# A nanobody against a GAF domain-containing protein

The target was a GAF domain-containing protein from Alteromonadales.

Target sequence: MMNLAINEAALATALKQGNTKAYFIALQEELSRHFTIKLLTFSEVDMTALKAKRLYSSNEGSYSIGGLKPIEQNAWTARVIEQQQVFVAHQHSELAKVFFDHALIAELGLGSVINWPVVMHSKVIGTVNMLAEDGAYLHSDLQPLEQLLPWLAIAFLSNSTCKE

Starting nanobody, numbered sequentially rather than by an antibody scheme: QVQLVESGGALVQPGGSLRLSCAASGFSISGYAVRWYRQAPGKEREWVAGMDGEGDRISYEDSVKGRFTISRDDARNTVYLQMNSLKPEDTAVYYCNVGYKREYWGQGTQVTVSS

A model of the two together, with the target as the first chain:
Amino acid sequence: MMNLAINEAALATALKQGNTKAYFIALQEELSRHFTIKLLTFSEVDMTALKAKRLYSSNEGSYSIGGLKPIEQNAWTARVIEQQQVFVAHQHSELAKVFFDHALIAELGLGSVINWPVVMHSKVIGTVNMLAEDGAYLHSDLQPLEQLLPWLAIAFLSNSTCKE
Amino acid sequence: QVQLVESGGALVQPGGSLRLSCAASGFSISGYAVRWYRQAPGKEREWVAGMDGEGDRISYEDSVKGRFTISRDDARNTVYLQMNSLKPEDTAVYYCNVGYKREYWGQGTQVTVSS
Repeated sequence: MMNLAINEAALATALKQGNTKAYFIALQEELSRHFTIKLLTFSEVDMTALKAKRLYSSNEGSYSIGGLKPIEQNAWTARVIEQQQVFVAHQHSELAKVFFDHALIAELGLGSVINWPVVMHSKVIGTVNMLAEDGAYLHSDLQPLEQLLPWLAIAFLSNSTCKE
Repeated sequence: QVQLVESGGALVQPGGSLRLSCAASGFSISGYAVRWYRQAPGKEREWVAGMDGEGDRISYEDSVKGRFTISRDDARNTVYLQMNSLKPEDTAVYYCNVGYKREYWGQGTQVTVSS
């Protein structure tokens, strides 16, 4: 079975021409070729400061950008941040066990999630967080996320470099 | 119309206490997560404390643990932040945040801790 090719020309164009937000939008467009996405966020992870921050949201009204948050010690951070493994939930009852704001997630009509760690030099530098209705990810092929690693890393590195 | 209004911010001396309130109108906060954020001059807005809609899960940023307490009174439609043992580094504008159909933010209340 052949996977859809990553549209690298579109990503390169967005990287050359746009601002940081335009590049995130191009990544959202590419991810949407491979996944059903009702909400997309990109969160920066700083393992030195032990803080995370949302850099991009496809729905800023419901999930605004900014706001430094501590990286808590729980099962989710152990899996995604420490063990660098994807977290997938397929229904709201699974989300409710993990996410603080599960009531808002349910009210938005969302019931499933993929939290994908972006790893560079053996550390998580950010997460890609895709949400959709219950069961939307049951049979998802995650290979496109692996193939996008360089492009995802650029998004987080560019933001981190600009802070200096 | 949905609104969040923070109050209780003041000038206090180090070691002092304040209680911040966030009054919600236009919707009921019952069943929704509530949060406090703060923003010091020249810094990014940072998360301080949060409580889920059931009131079962409460968490705090490390520098405020043991000094700050988030609470909710759903009957009064109000969220509170009790701040004890205040330090100069707690100086900031404090914002209330509730996720009801979307995120709502208050306009903020200024807390200044200075000798």

Every structure and outcome here came from prediction, and none was measured at the bench.

## CDR1 and CDR3 at the target's loops

The first variant, R35K/E103G, underperformed the starting design in silico by a wide margin. Binder E103, in CDR3, had paired its backbone with target G61, rested against S62 and hydrogen-bonded to both the backbone and side chain of S64. Binder R35, in CDR1, had only grazed target F100 and D101. The variant could not be placed reliably on the target. Glycine offers no side chain and loosens the backbone, which was a plausible cause, although the two swaps were not separated.

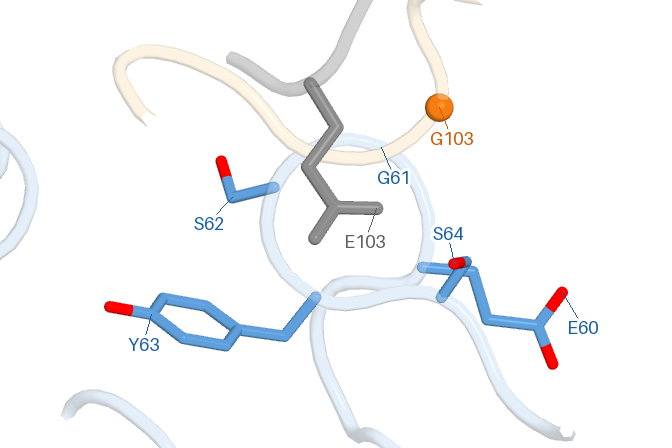
E103G laid onto the earlier pose near target G61, S62 and S64, with the old side chain gray, the new one orange and target residues blue. The close-ups each come from a single predicted structure, whose polar contacts are dashed; some don't hold up in repeat predictions, and the text doesn't count them.

G31D/G99L was predicted to bind more weakly than the start. The two binder glycines, in CDR1 and CDR3, had lightly touched a target helix at A103 and L104 respectively, and no dependable pose emerged once they were replaced. There may have been too little room for the added side chains, or the loops may have needed glycine's flexibility.

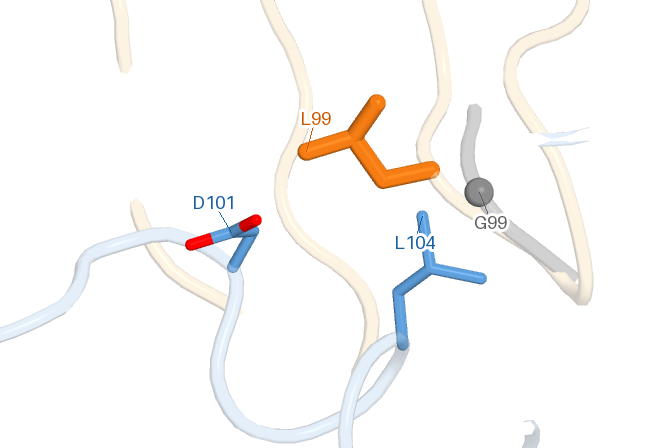
G99L beside target D101 and L104.

## Around target F100 and D101

G50I/D52T outperformed the start in silico and became the current lead. Both CDR2 positions went from brushing target F100 to packing against it, while binder A33 lost its own packing there. An aromatic ring is generally better served by isoleucine's hydrocarbon and threonine's methyl group than by a gap and a carboxylate, so a less polar surround probably helped. Neither swap could be credited alone.

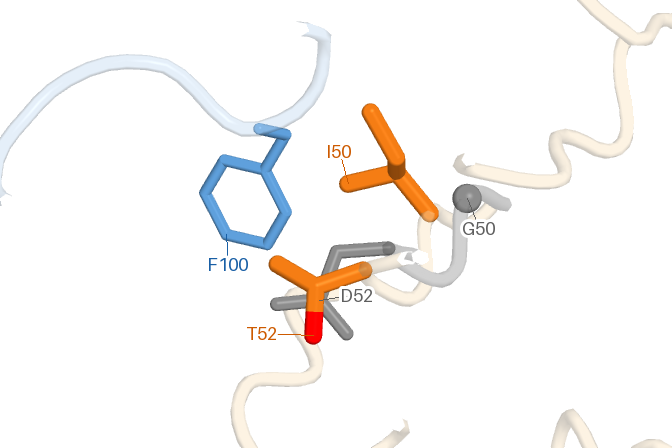
G50I/D52T beside target F100.

Predicted binding fell sharply from the current lead with A33T/I58H. Binder A33 in CDR1 had lain at the fringe of target F100 and D101, and binder I58 in CDR2 at the fringe of F100. The variant had no trustworthy pose. A branched threonine may have crowded the site, or histidine may have unsettled CDR2, but such faint contacts did not explain the loss.

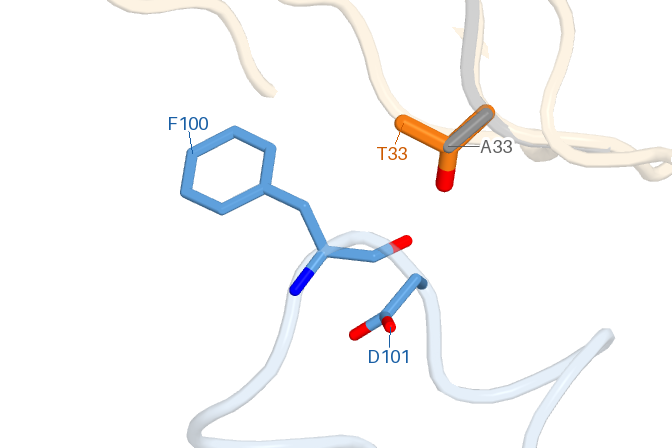
A33T laid onto the earlier pose near target F100 and D101.

R35H underperformed the current lead in silico. The binder's arginine had just reached target D101, whereas histidine made no consistent contact. Being shorter and mostly uncharged, it presumably gave up the attraction to that aspartate and supplied nothing in return.

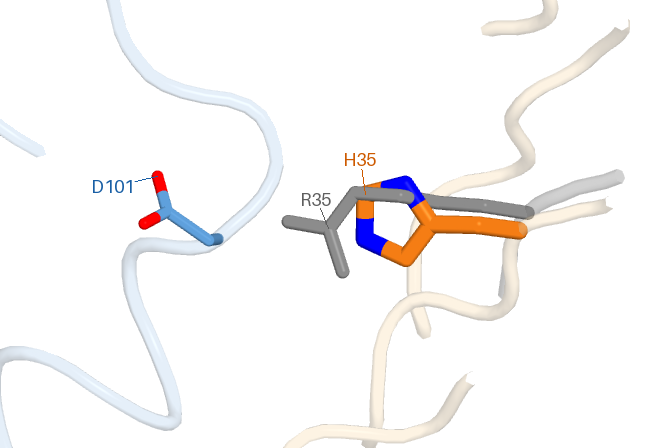
R35H beside target D101.

## The target helix at E107

K101N was predicted to bind far more weakly than the current lead. Binder K101, in CDR3, had hydrogen-bonded through its backbone to target S62 and E107, and with asparagine the binding mode became uncertain. Asparagine has the same backbone groups, so the lysine side chain seemed to matter indirectly, perhaps through loop shape or through its charge near the acidic E107.

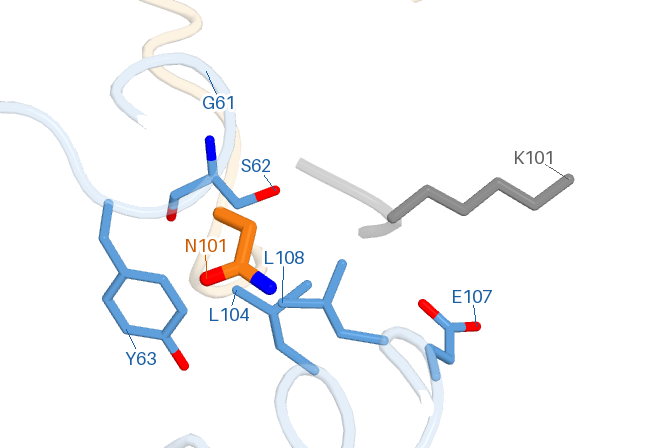
K101N laid onto the earlier pose near target S62, L104 and E107.

K101I also underperformed heavily in silico. No reliable pose remained to support the backbone bonds to target S62 and E107, even though nearby target leucines might have suited a hydrophobic residue. With both a polar and a nonpolar replacement faring badly, lysine's length or positive charge looked important.

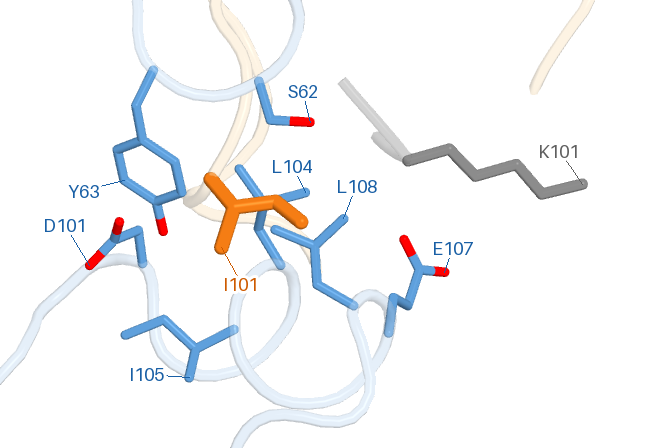
K101I laid onto the earlier pose near target S62, L104, E107 and L108.

Y32H was predicted to bind much more tightly, and it joined G50I/D52T in the current lead. The CDR1 tyrosine had lain against target A103 and E107 and hydrogen-bonded to E107. Histidine kept both the bond and the packing with E107. Its smaller polar ring may have met the glutamate at a better distance or angle, but no new contact accounted for so large a gain.

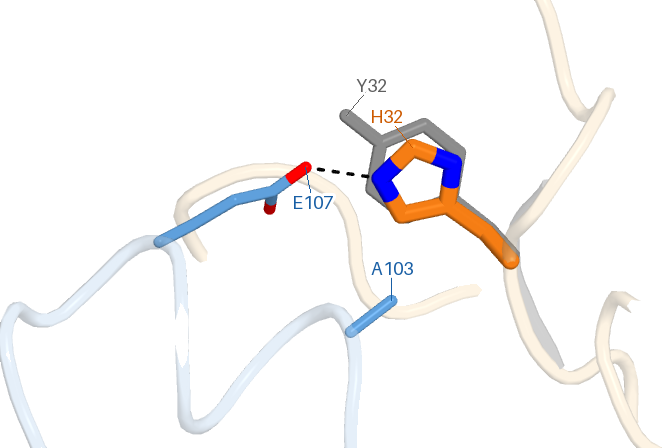
Y32H beside target A103 and E107.

## CDR3 and the target loop from G61 to S64

R102G fell far below the current lead in silico. Binder R102 had made only glancing contact with target G61, S62 and L104, yet the glycine variant could not be positioned with confidence. The swap may have made CDR3 too mobile between its hydrogen-bonding neighbours K101 and E103, or removed a useful positive charge.

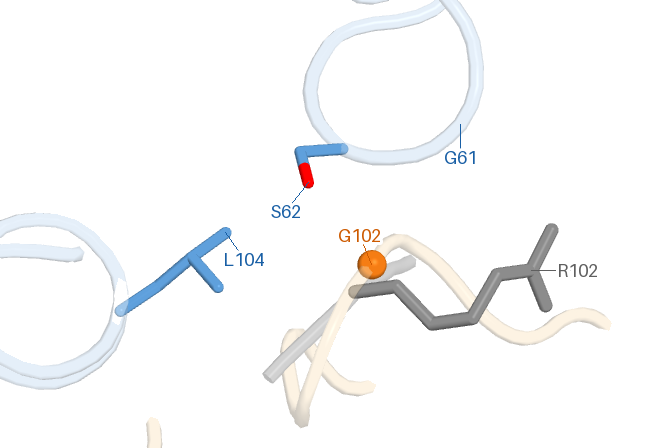
R102G laid onto the earlier pose near target G61, S62 and L104.

With E103Y, binding was predicted to be much weaker. The glutamate's bonds to target G61 and S64 and its packing against S62 gave way to an uncertain pose. This single swap showed that binder position 103 mattered in its own right. A bulky phenol probably could not reproduce the carboxylate's hold on S64, any more than glycine could have.

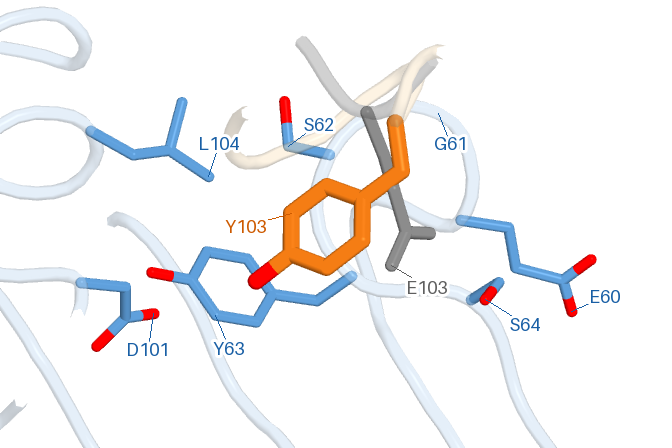
E103Y laid onto the earlier pose near target G61, S62 and S64.

## CDR1 and CDR2 along target A96 to H102

R35Y/I50G strongly outperformed the current lead in silico and replaced it. Binder R35, which by then formed a salt bridge with target D101, became a tyrosine packed against target F100. Restoring glycine at binder position 50 removed most of that position's contact with F100, but binder A33 regained its packing there. The swaps may have been complementary, with glycine leaving room for an aromatic partner to the target ring, though neither was tested alone. The lead now carried Y32H/R35Y/D52T.

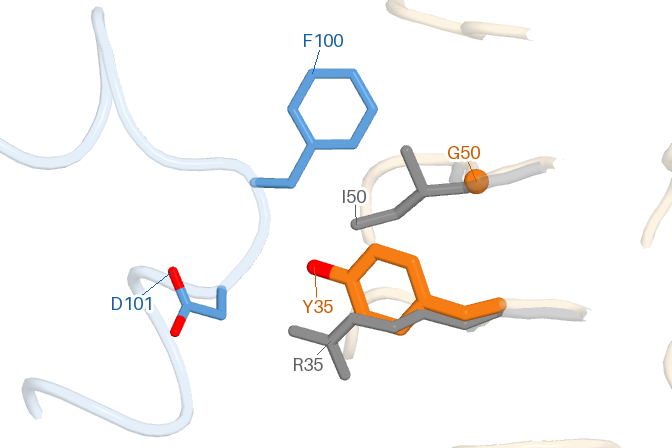
R35Y/I50G beside target F100 and D101.

G31P/E54D was predicted to bind more weakly than this new lead. Proline at binder position 31 skimmed target A103 just as glycine had. In CDR2, aspartate lost the hydrogen bond that binder E54 had made to target H102, probably because it is a methylene shorter. A backbone bond gained between binder K101 and target S62 did not compensate, and proline's rigidity may also have contributed.

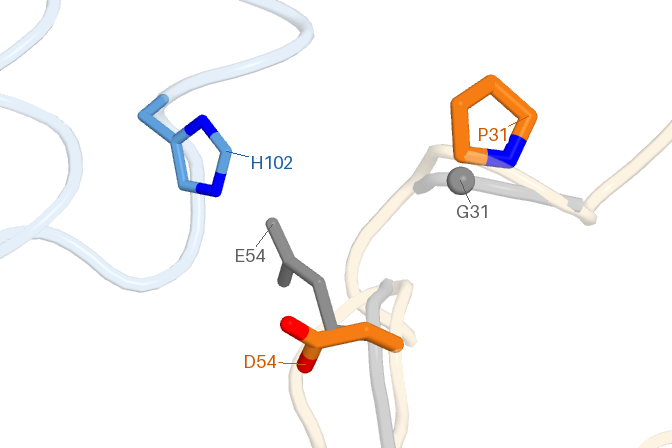
G31P/E54D shown with target H102.

G50L/R57V underperformed markedly in silico. Binder R57, in CDR2, had hydrogen-bonded to the backbone of target A96 and K97 while lying against F100, and valine kept none of this. The new leucine did pack against F100, but binder A33 and S59 ceased to. Loss of arginine's reach and crowding around the ring were both plausible causes.

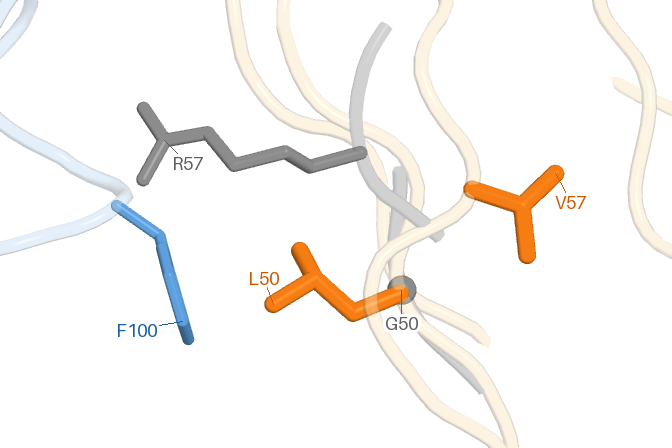
G50L/R57V near target F100, with the old binder laid onto the new pose.

Much weaker binding was also predicted for A33V/R57E. Valine at binder position 33 touched target D101 as well as F100, and glutamate at 57 still lay against F100. However, the bonds to the backbone of target A96 and K97 disappeared, as did the one from binder E54 to target H102. Glutamate cannot donate hydrogen bonds to backbone carbonyls as arginine can, which suggested that packing alone was insufficient, although valine may have shared the blame.

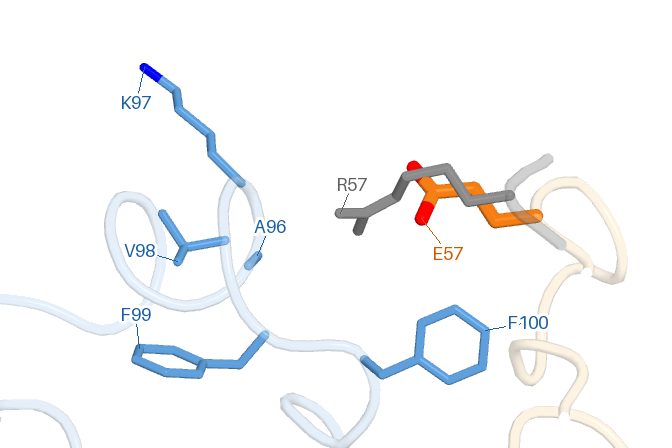
R57E beside target A96, K97 and F100.

Y35F/T52I underperformed the current lead in silico by a large margin. Both new side chains still packed against target F100, but binder E54 lost its bond to target H102, and binder R57 its bonds to target A96 and K97. Each swap removed a hydroxyl, and isoleucine added bulk. Either change may have shifted CDR2 enough to break the polar contacts around the ring.

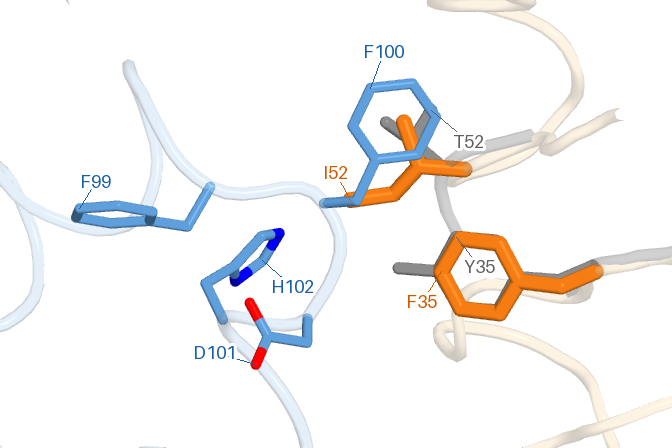
Y35F/T52I beside target F99, F100, D101 and H102.

## The edges of the interface

G99S/R102Y was predicted to bind far more weakly than the current lead. In CDR3, serine made only marginal contact with target D101 and L104, while tyrosine settled against target G61. Elsewhere, binder E46 gained a salt bridge to target K51, and binder R57 gained packing with target K97. Target E107, however, lost its packing with binder H32 and its bond to the backbone of binder K101, which bonded to target S62 instead. The new contacts apparently counted for less than the hold on E107.

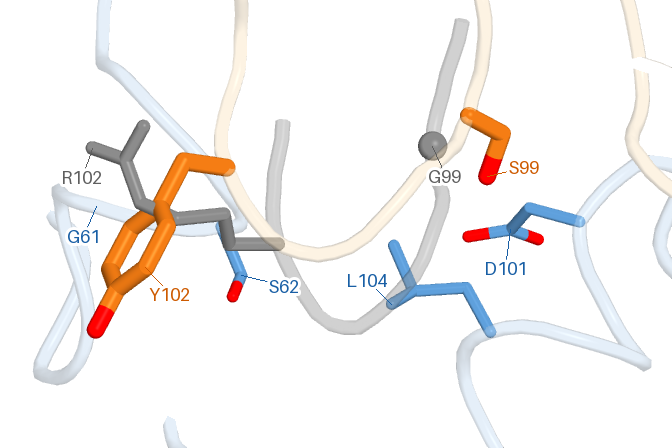
G99S/R102Y beside target G61, S62, D101 and L104.

S59L came out about level with the current lead in silico and was not carried forward. The CDR2 serine had hydrogen-bonded to target E72 and touched F100, whereas leucine packed against P70 and E72. Binder R57 exchanged its bonds to target A96 and K97 for a salt bridge with E72 and a bond to the backbone of V98. The gains and losses seemed to cancel.

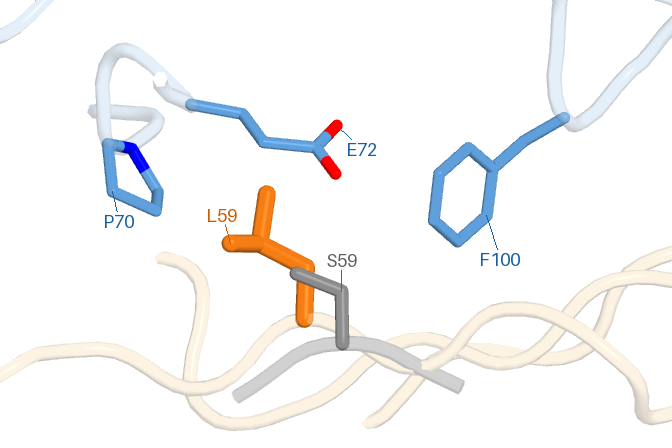
S59L beside target P70, E72 and F100.

Y100D underperformed severely in silico. Binder Y100, in CDR3, had only brushed target L104 and E107, but the aspartate variant had no dependable pose. Placing a negative charge near E107 may have caused repulsion, or the tyrosine ring may have supported the shape of the loop.

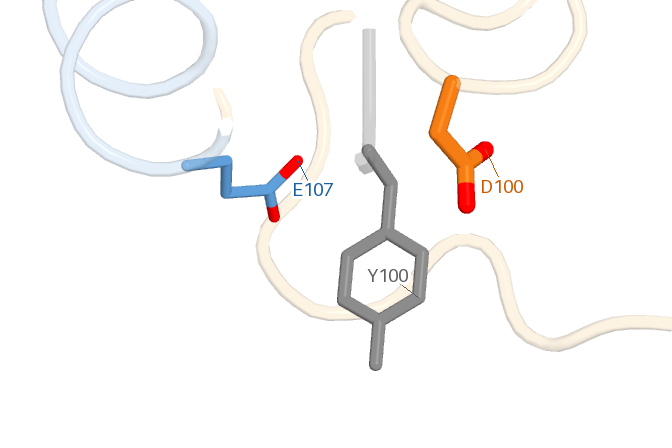
Y100D beside target E107.

## What the target wants from a binder

The best design overall carried Y32H/R35Y/D52T. It had a confidently modelled interface and was predicted to bind much more tightly than the start.

Its sequence: QVQLVESGGALVQPGGSLRLSCAASGFSISGHAVYWYRQAPGKEREWVAGMTGEGDRISYEDSVKGRFTISRDDARNTVYLQMNSLKPEDTAVYYCNVGYKREYWGQGTQVTVSS

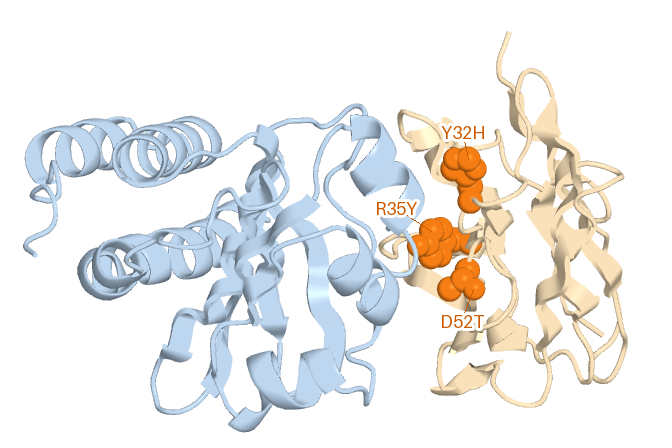
The whole final complex, with the target pale blue, the binder pale orange and the side chains that differ from the start as orange spheres.

The predictions favored a close but uncrowded enclosure of target F100, built from binder Y35, a small A33, T52, R57 and S59, with glycine at 50 when tyrosine occupied 35. Around it they favored long polar side chains: binder R57 to reach the target backbone at A96 and K97, and binder E54 to reach target H102. Binder position 59 also tolerated leucine.

Target E107 was best served by histidine at binder position 32 and by the backbone of binder K101, and the target loop from G61 to S64 by glutamate at binder position 103. The framework contributed salt bridges from binder E44 and E61 to target K53 and K51, and backbone bonds from binder R45 and W47 to target L68, though these positions were never varied.

The predictions disfavored every CDR3 variant tried from positions 99 to 103, even where direct contact was slight. They also went against variants that shortened binder E54, replaced R57, enlarged A33 or removed the hydroxyls of Y35 and T52 together, although that evidence came from paired swaps. Added packing generally did not pay when the surrounding hydrogen bonds were lost.